# Editing a minibinder against a Tepidibacter ferritin-like protein

Let's begin with a histidine. It sits on a helical face of our target, a ferritin-like domain-containing protein from Tepidibacter, among greasy patches and charged side chains. Every structure and binding effect here is inferred by computation, and none is observed.

Here is the target: MNLYLNELELLKVARDIEEEGFRFYTQSMENAQNEDIKKIFKLLADEERAHANLFSKIYSYAKEENLNDDDYIFDEQTSAYLKAISDTAIFNTKGLTNDRINDVKDSKDALIIGMQAEKDAILFYTNLLKVAKYEQTKKYLKQLIEEENGHLENLINIYKAI

And here is our 68-residue starting binder: MMSEKELYEELFETLAFRLALDGVVMYKMGLVTKEEVEEFLRELRRYVEEGDSEGFFAYAEEFLGFDR

Backbone model:
Amino acid sequence: MNLYLNELELLKVARDIEEEGFRFYTQSMENAQNEDIKKIFKLLADEERAHANLFSKIYSYAKEENLNDDDYIFDEQTSAYLKAISDTAIFNTKGLTNDRINDVKDSKDALIIGMQAEKDAILFYTNLLKVAKYEQTKKYLKQLIEEENGHLENLINIYKAI
Amino acid sequence: MMSEKELYEELFETLAFRLALDGVVMYKMGLVTKEEVEEFLRELRRYVEEGDSEGFFAYAEEFLGFDR
């Protein structure tokens, strides 16, 4: 277990969250009985995978440039708090919420789980923004927070329409 | 009341717009050239106009993340 996080490791965490989202929405698509609802979940899954690929590319870039060496290490309390947020997030496959993901009642319930995942991401990125040291990282986090808010709005609208 | 087909179409356009912005972020980060992001935006627009979401995401994923 790594008690200290740097920005390079946070990009990997972000990628892993998006990959779990891809798996979740793929399963939601497979379980849905309405063909238009299946297509909606496929769009959500495809976007999650595209974002996972984006984070992988950003990670590779940052690693080659050595942008996240020891200068990004957070103190022990901050790292432990960010890890606790990540471990309790609904899309954490190792985490405390895995039983909830496996007990999905229907497509509307899957959307509720998705809404929780977007809130988890916003909470995580918001708290990371508070301690980020580099302006480029702050700009990136602000954009991620805005994207996740947009995702939450999309899920709310889908939930109300079905 | 919006039909599920209309909901799908509106969602696709919304997601396409967001992925286009992600391409611009890659350009600003120096991960792609200006010419590459301009072609990316043109191709994304074409897929949206054709209503081809499968082609859209296959292309976008290659641009955004594949090492190959």

The binder lays its first and third helices against the target, with its Asp22 hydrogen-bonded to that histidine, His51. At each step we edit the baseline, the best binder so far.

## 1. L7Y + M26N

Engineered into the starting binder, L7Y + M26N is predicted to loosen binding. In the first helix, Leu7 rests on target Ala161, and Met26 on target Leu54 and Lys57. Tyrosine may crowd one spot, or asparagine underfill the other, but the variant has no reliable pose to inspect.

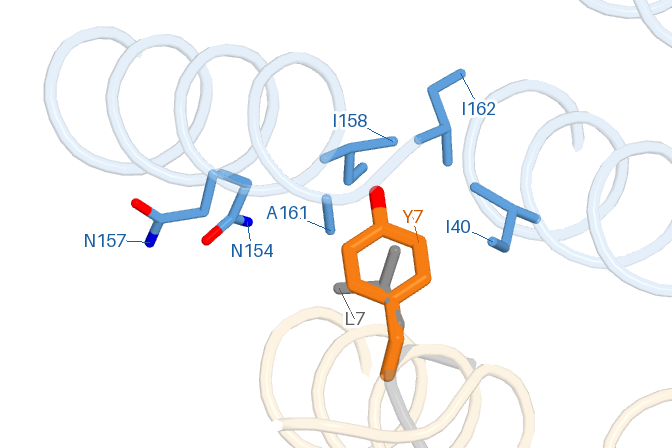
L7Y, overlaid on the earlier pose near target Ile158 and Ala161, with the old side chain gray, the new orange and target residues blue. Only one of the repeated predictions is pictured each time, with dashes for its possible hydrogen bonds; some don't hold up in repeat predictions, and the text doesn't count them.

## 2. M1K + L64F + F66P

Carrying M1K + L64F + F66P, the binder is expected to bind better. In the third helix, Phe64 meets target Leu54, where Leu64 met Ala50, and Gly65 gains a backbone hydrogen bond with target Lys57. Lys1 and Pro66 make little contact. An aromatic ring on leucine is a plausible gain, though the edits share the credit. This becomes our baseline.

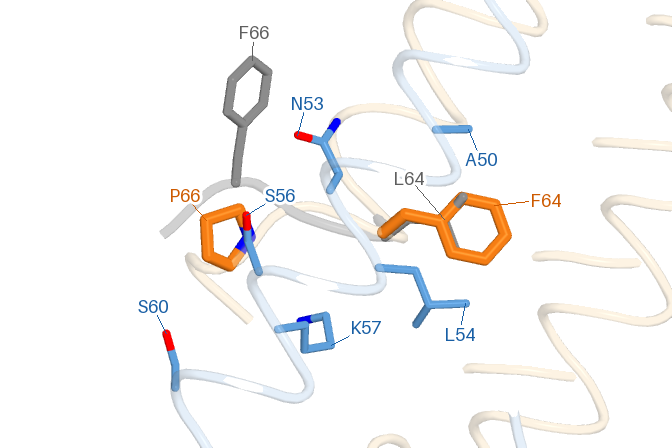
L64F + F66P beside target Asn53, Leu54 and Lys57.

## 3. M2L + L15E

In this model, M2L + L15E appears to leave the binder far worse at binding, with no dependable pose. Met2 has no lasting contact, whereas Leu15, midway along the first helix, lies against target Leu43 and Glu47. An acid beside that glutamate is the likelier problem.

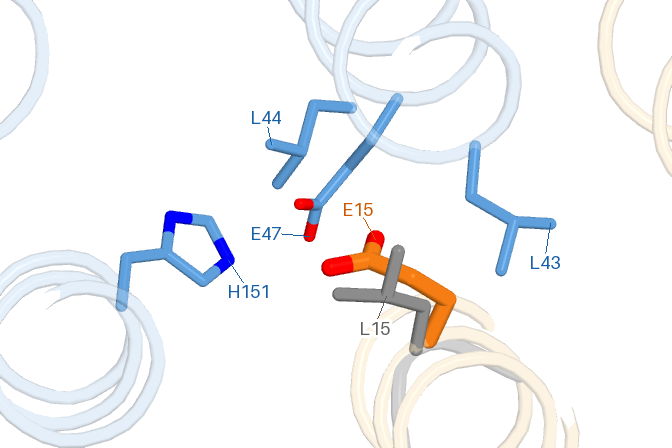
L15E, overlaid on the earlier pose, with target Leu43 and Glu47.

## 4. T14I + D22M

The T14I + D22M variant is predicted to lose much affinity, and its placement is uncertain. Thr14 only grazes target Asn154. Methionine, however, cannot reproduce Asp22's hydrogen bond to target His51, which may explain the loss.

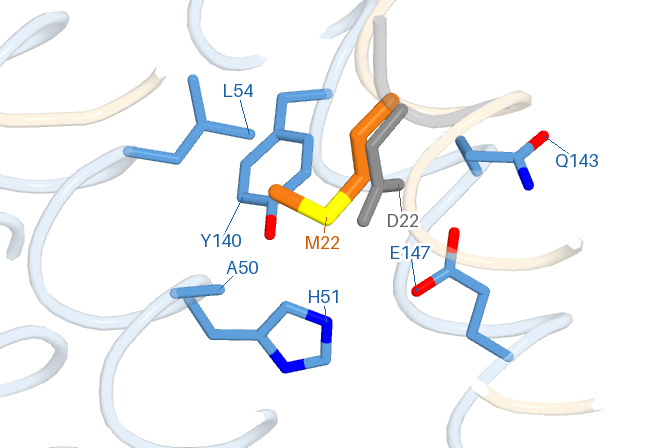
D22M, overlaid on the earlier pose, with target His51 and Leu54.

## 5. F12Y + T14V + F64H

With F12Y + T14V + F64H applied, predicted binding is sharply reduced. Phe12 and Phe64 cover target Leu43 and Leu54, and both replacements are more polar, while Val14 removes a hydroxyl near target Asn154. Without a trustworthy pose, the cause stays open.

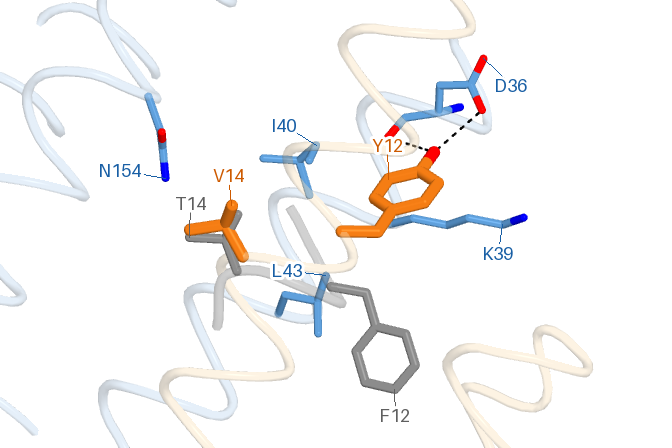
F12Y + T14V near target Leu43 and Asn154.

## 6. L15E + G65D

By computation, L15E + G65D renders the binder much less sticky, and no clear pose emerges. Glu15 again brings charge toward target Glu47. Losing the flexible loop glycine might also disturb its backbone bond with target Lys57.

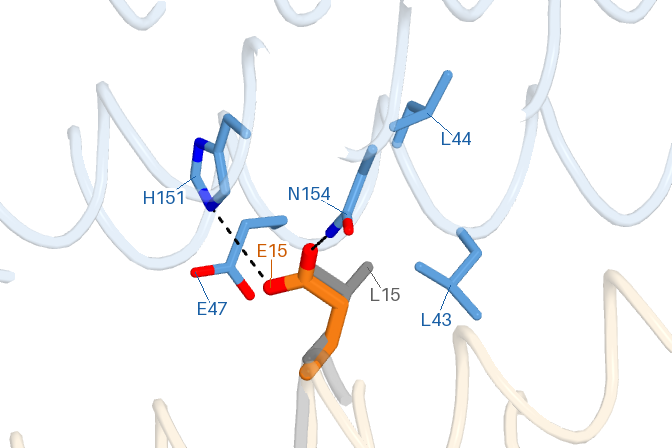
L15E among target Leu43, Leu44 and Glu47.

## 7. L7A + D22M

L7A + D22M loosens modelled binding greatly, and the binder shifts. Ala7 hardly reaches target Ala161, and Glu4 leaves target Asp36 and Ile37. Met22 touches target Ala50, His51 and Leu54, but packing apparently cannot replace the hydrogen bond.

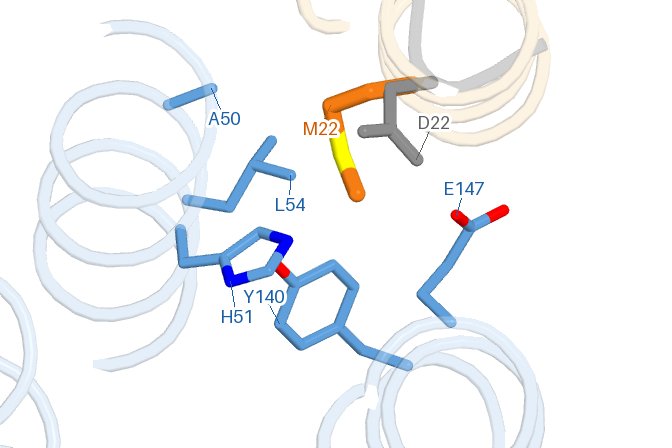
D22M near target His51 and Leu54, with the old binder overlaid on the new pose.

## 8. L15E + E61Y

Carrying L15E + E61Y, the binder is expected to bind far worse. Glu15 finds hydrogen bonds to target His151 and Asn154, but sits near the like charge of target Glu47. In the third helix, Tyr61 trades a salt bridge with target Arg49 for contacts with Arg49 and Asn53. The new bonds seem too little compensation.

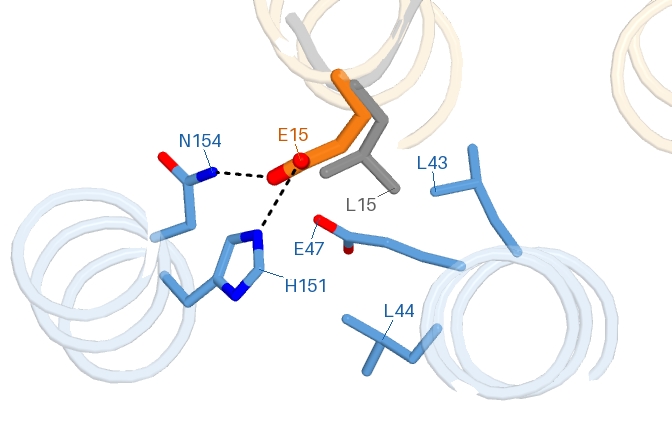
L15E with target Glu47, His151 and Asn154.

## 9. V25R + L31I

In the model, V25R + L31I leaves the binder better at binding. Val25 touches target Gln143, whereas Arg25 forms a salt bridge with target Glu147. In the loop after the first helix, Ile31 keeps leucine's contacts with target Lys57 and Tyr61 and adds Ile58. Either could help, and we carry both forward.

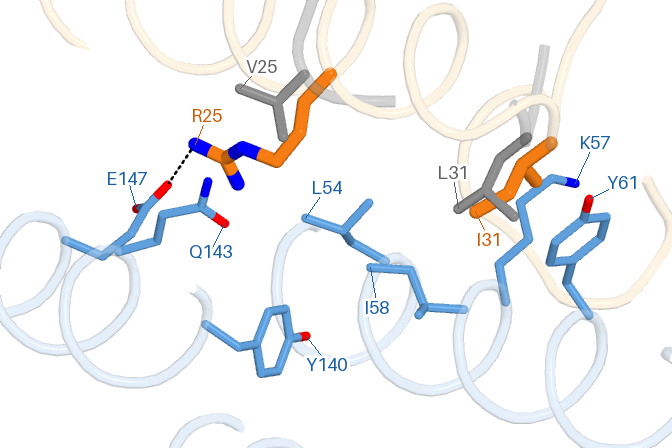
V25R + L31I with target Ile58, Tyr61 and Glu147.

## 10. R18H + I31A

The R18H + I31A variant is predicted to lose much affinity and has no settled pose. Both side chains shorten, so His18 may fall short of target Gly150, and Ala31 of target Lys57, Ile58 and Tyr61.

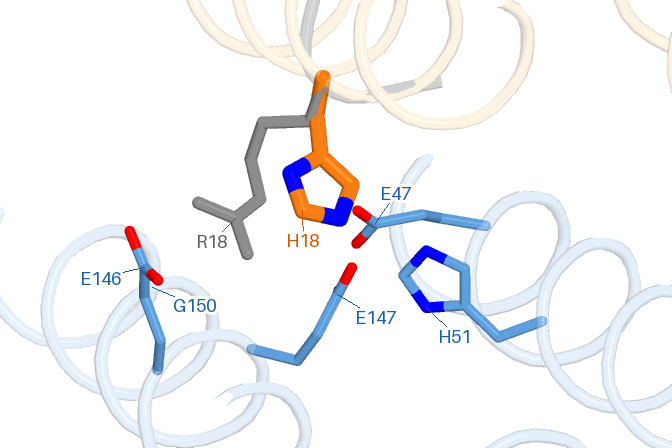
R18H, overlaid on the earlier pose, near target Glu147 and Gly150.

## 11. T14Y + F57R

With T14Y + F57R applied, computed binding drops steeply. Binder Phe57 lies on target Asp46, so arginine might seem a natural partner, yet no convincing pose results. Losing the ring could be costly, as could tyrosine's bulk near target Asn154.

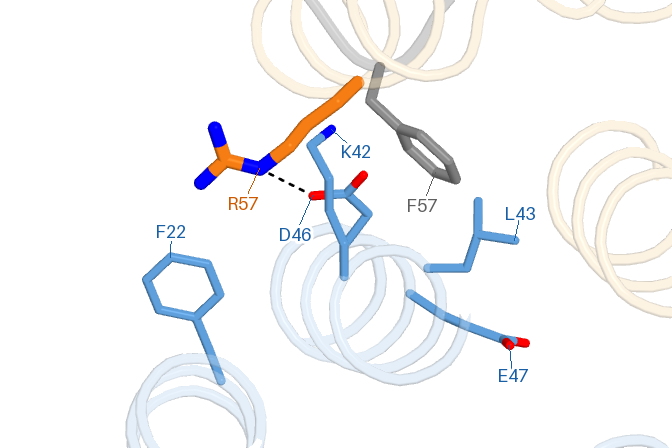
F57R near target Leu43, Asp46 and Glu47.

## 12. L15A + G30S

L15A + G30S renders the binder less sticky in the prediction. Ser30, like glycine, only brushes target Tyr61. Ala15 retains target Glu47 but loses Leu43, suggesting that this position needs hydrophobic bulk as well as neutrality.

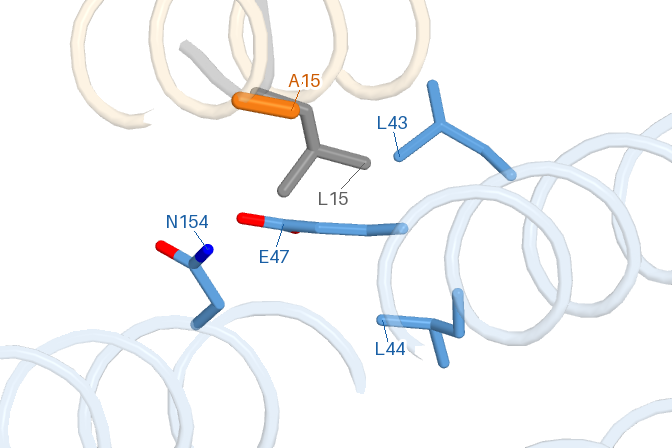
L15A with target Leu43 and Glu47.

## 13. L7A + R25A

Engineered into the baseline, L7A + R25A tightens predicted binding. Ala7 largely withdraws from target Ile40, Ile158 and Ala161, while Glu4 gains a hydrogen bond to target Asn34 and contact with Ile162. Ala25 gives up the salt bridge with target Glu147 and rests on Tyr140. Perhaps smaller side chains let the helix settle; the bridge, at least, looks dispensable. This is our new baseline.

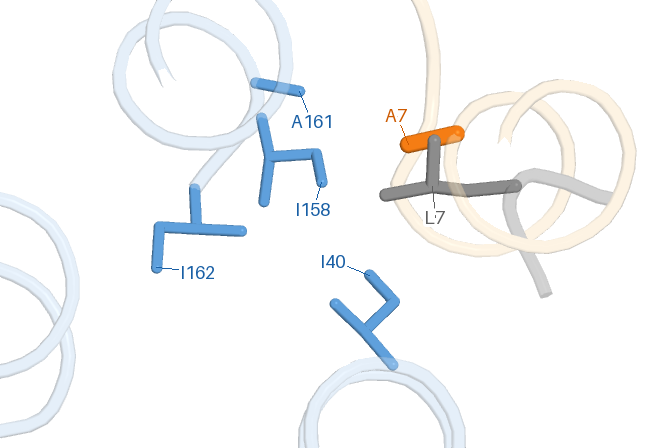
L7A facing target Ile40, Ile158, Ala161 and Ile162.

## 14. L15E + D22M

Carrying L15E + D22M, the binder is expected to bind much worse. In this baseline, Asp22 hydrogen-bonds to target His51, Tyr140 and Gln143, and Met22 forfeits that network. Glu15 bonds to target His151 but leaves Leu43 and still faces Glu47.

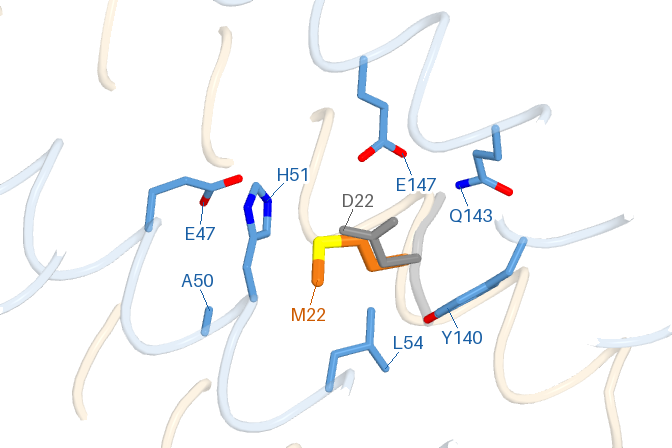
D22M among target His51, Tyr140 and Gln143.

## 15. D22M + E61I

In this model, D22M + E61I leaves the binder far poorer at binding. Met22 touches target Tyr140 and Gln143 without hydrogen bonds, and Ile61 touches target Arg49 without a salt bridge. Greasy contact seems a poor substitute for polar pairing here.

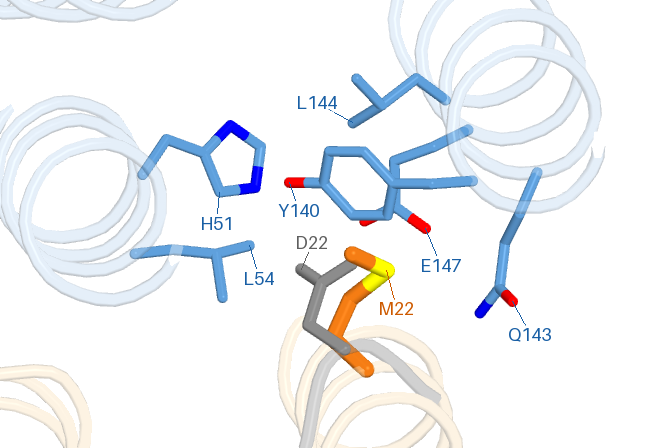
D22M beside target Tyr140, Gln143 and Glu147.

## 16. D22M + E61D

The D22M + E61D variant shows a large predicted loss of affinity. Asp61 swaps target Arg49 for a salt bridge with Lys42, close to the like-charged Asp46. Met22 again lacks the hydrogen bonds, making it the recurring suspect, though it is never tested alone.

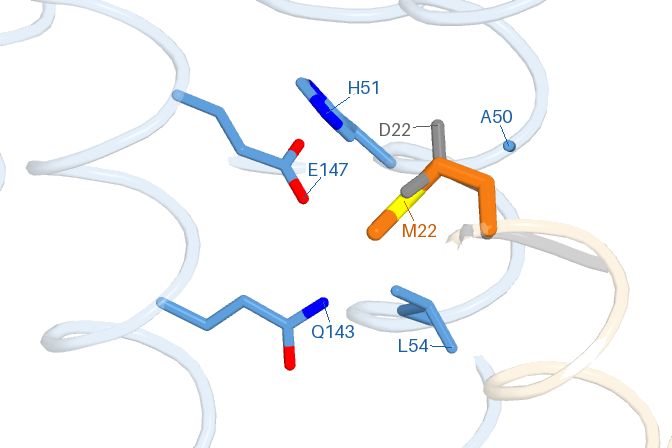
D22M near target His51 and Leu54, with the old binder overlaid on the new pose.

## 17. K5R + E61R

With K5R + E61R applied, modelled binding is roughly maintained, and the baseline stays. Arg5, like lysine, just skims target Asp36. Arg61 reverses the charge and switches its salt bridge from target Arg49 to Asp46. With both charges on offer, the target seems to accept either partner.

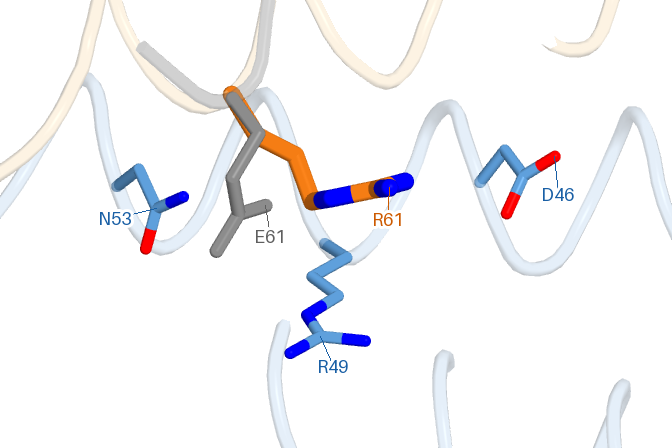
E61R with target Asp46 and Arg49.

## 18. L11I + I31L

L11I + I31L renders the binder far less sticky, by prediction. Ile11 picks up target Ile40 but loses Leu43 and Leu44. Leu31 moves from target Ile58 and Tyr61 toward Asn53 and Leu54, and Glu4 loses its bond to target Asn34. These side chains are isomers, so shape probably matters.

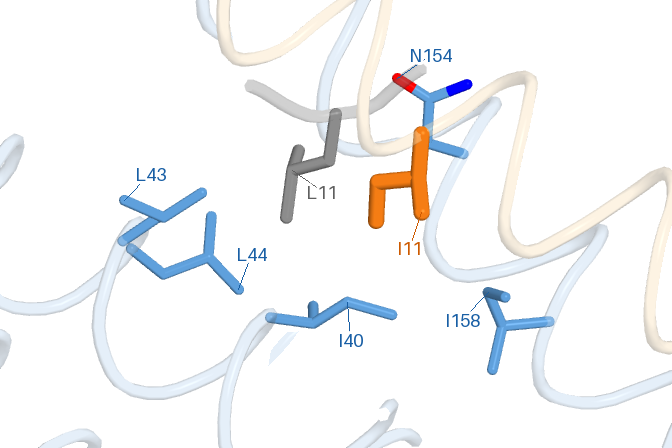
L11I among target Ile40, Leu43, Leu44 and Ile158.

## 19. K5E + L15E + E61Y

K5E + L15E + E61Y is predicted to loosen binding severely, leaving no reliable pose. The new acids would lie near target Asp36 and Glu47, and tyrosine cannot keep the salt bridge with target Arg49. All could contribute.

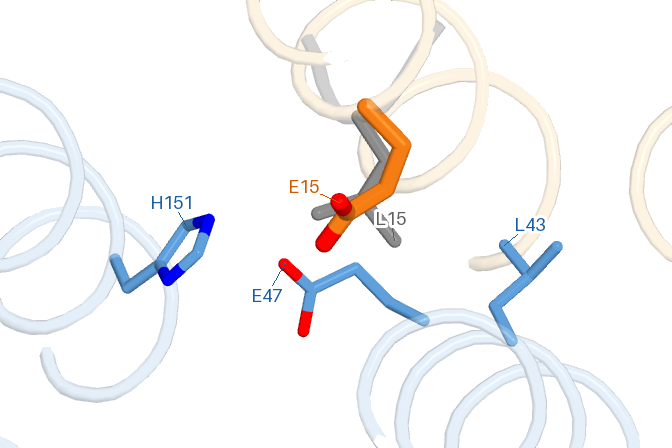
L15E, overlaid on the earlier pose, with target Leu43, Glu47 and His151.

## What this target wants

The best design comes from step 13 and differs from the start by M1K + L7A + V25A + L31I + L64F + F66P. Its predicted binding is far better than the start's, and its modelled interface is confident.

Here is its sequence: KMSEKEAYEELFETLAFRLALDGVAMYKMGIVTKEEVEEFLRELRRYVEEGDSEGFFAYAEEFFGPDR

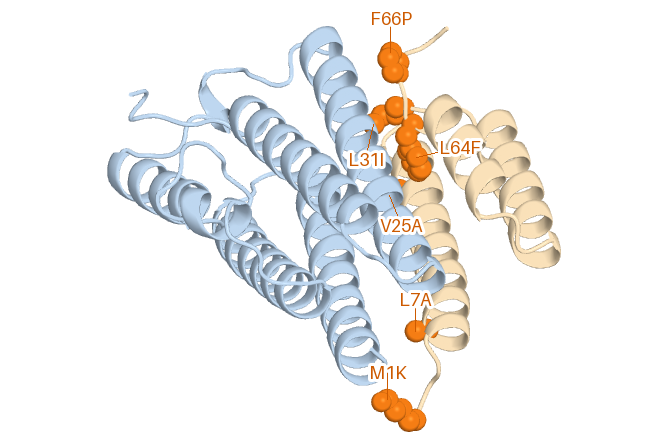
The final complex, with the target pale blue, the binder pale orange and side chains that differ from the start as orange spheres.

Since edits always come in groups, preferences at single positions are inferences. The predictions favor a polar anchor within well-fitted hydrophobic packing. Binder Asp22 is that anchor, bonding to target His51, Tyr140 and Gln143, with Arg18 reaching target Gly150 and Asn154. Binder Leu11, Phe12, Leu15 and Phe57 cover target Leu43, Met26 and Phe64 cover target Leu54, and Ile31 fits against target Ile58 and Tyr61. Alanine suits binder positions 7 and 25 when the two change together, and position 61 can take glutamate or arginine.

The predictions argue against methionine at binder position 22, an acid or alanine at 15, and shortening 18 and 31 together. Even trading leucine for isoleucine calls for care on this surface.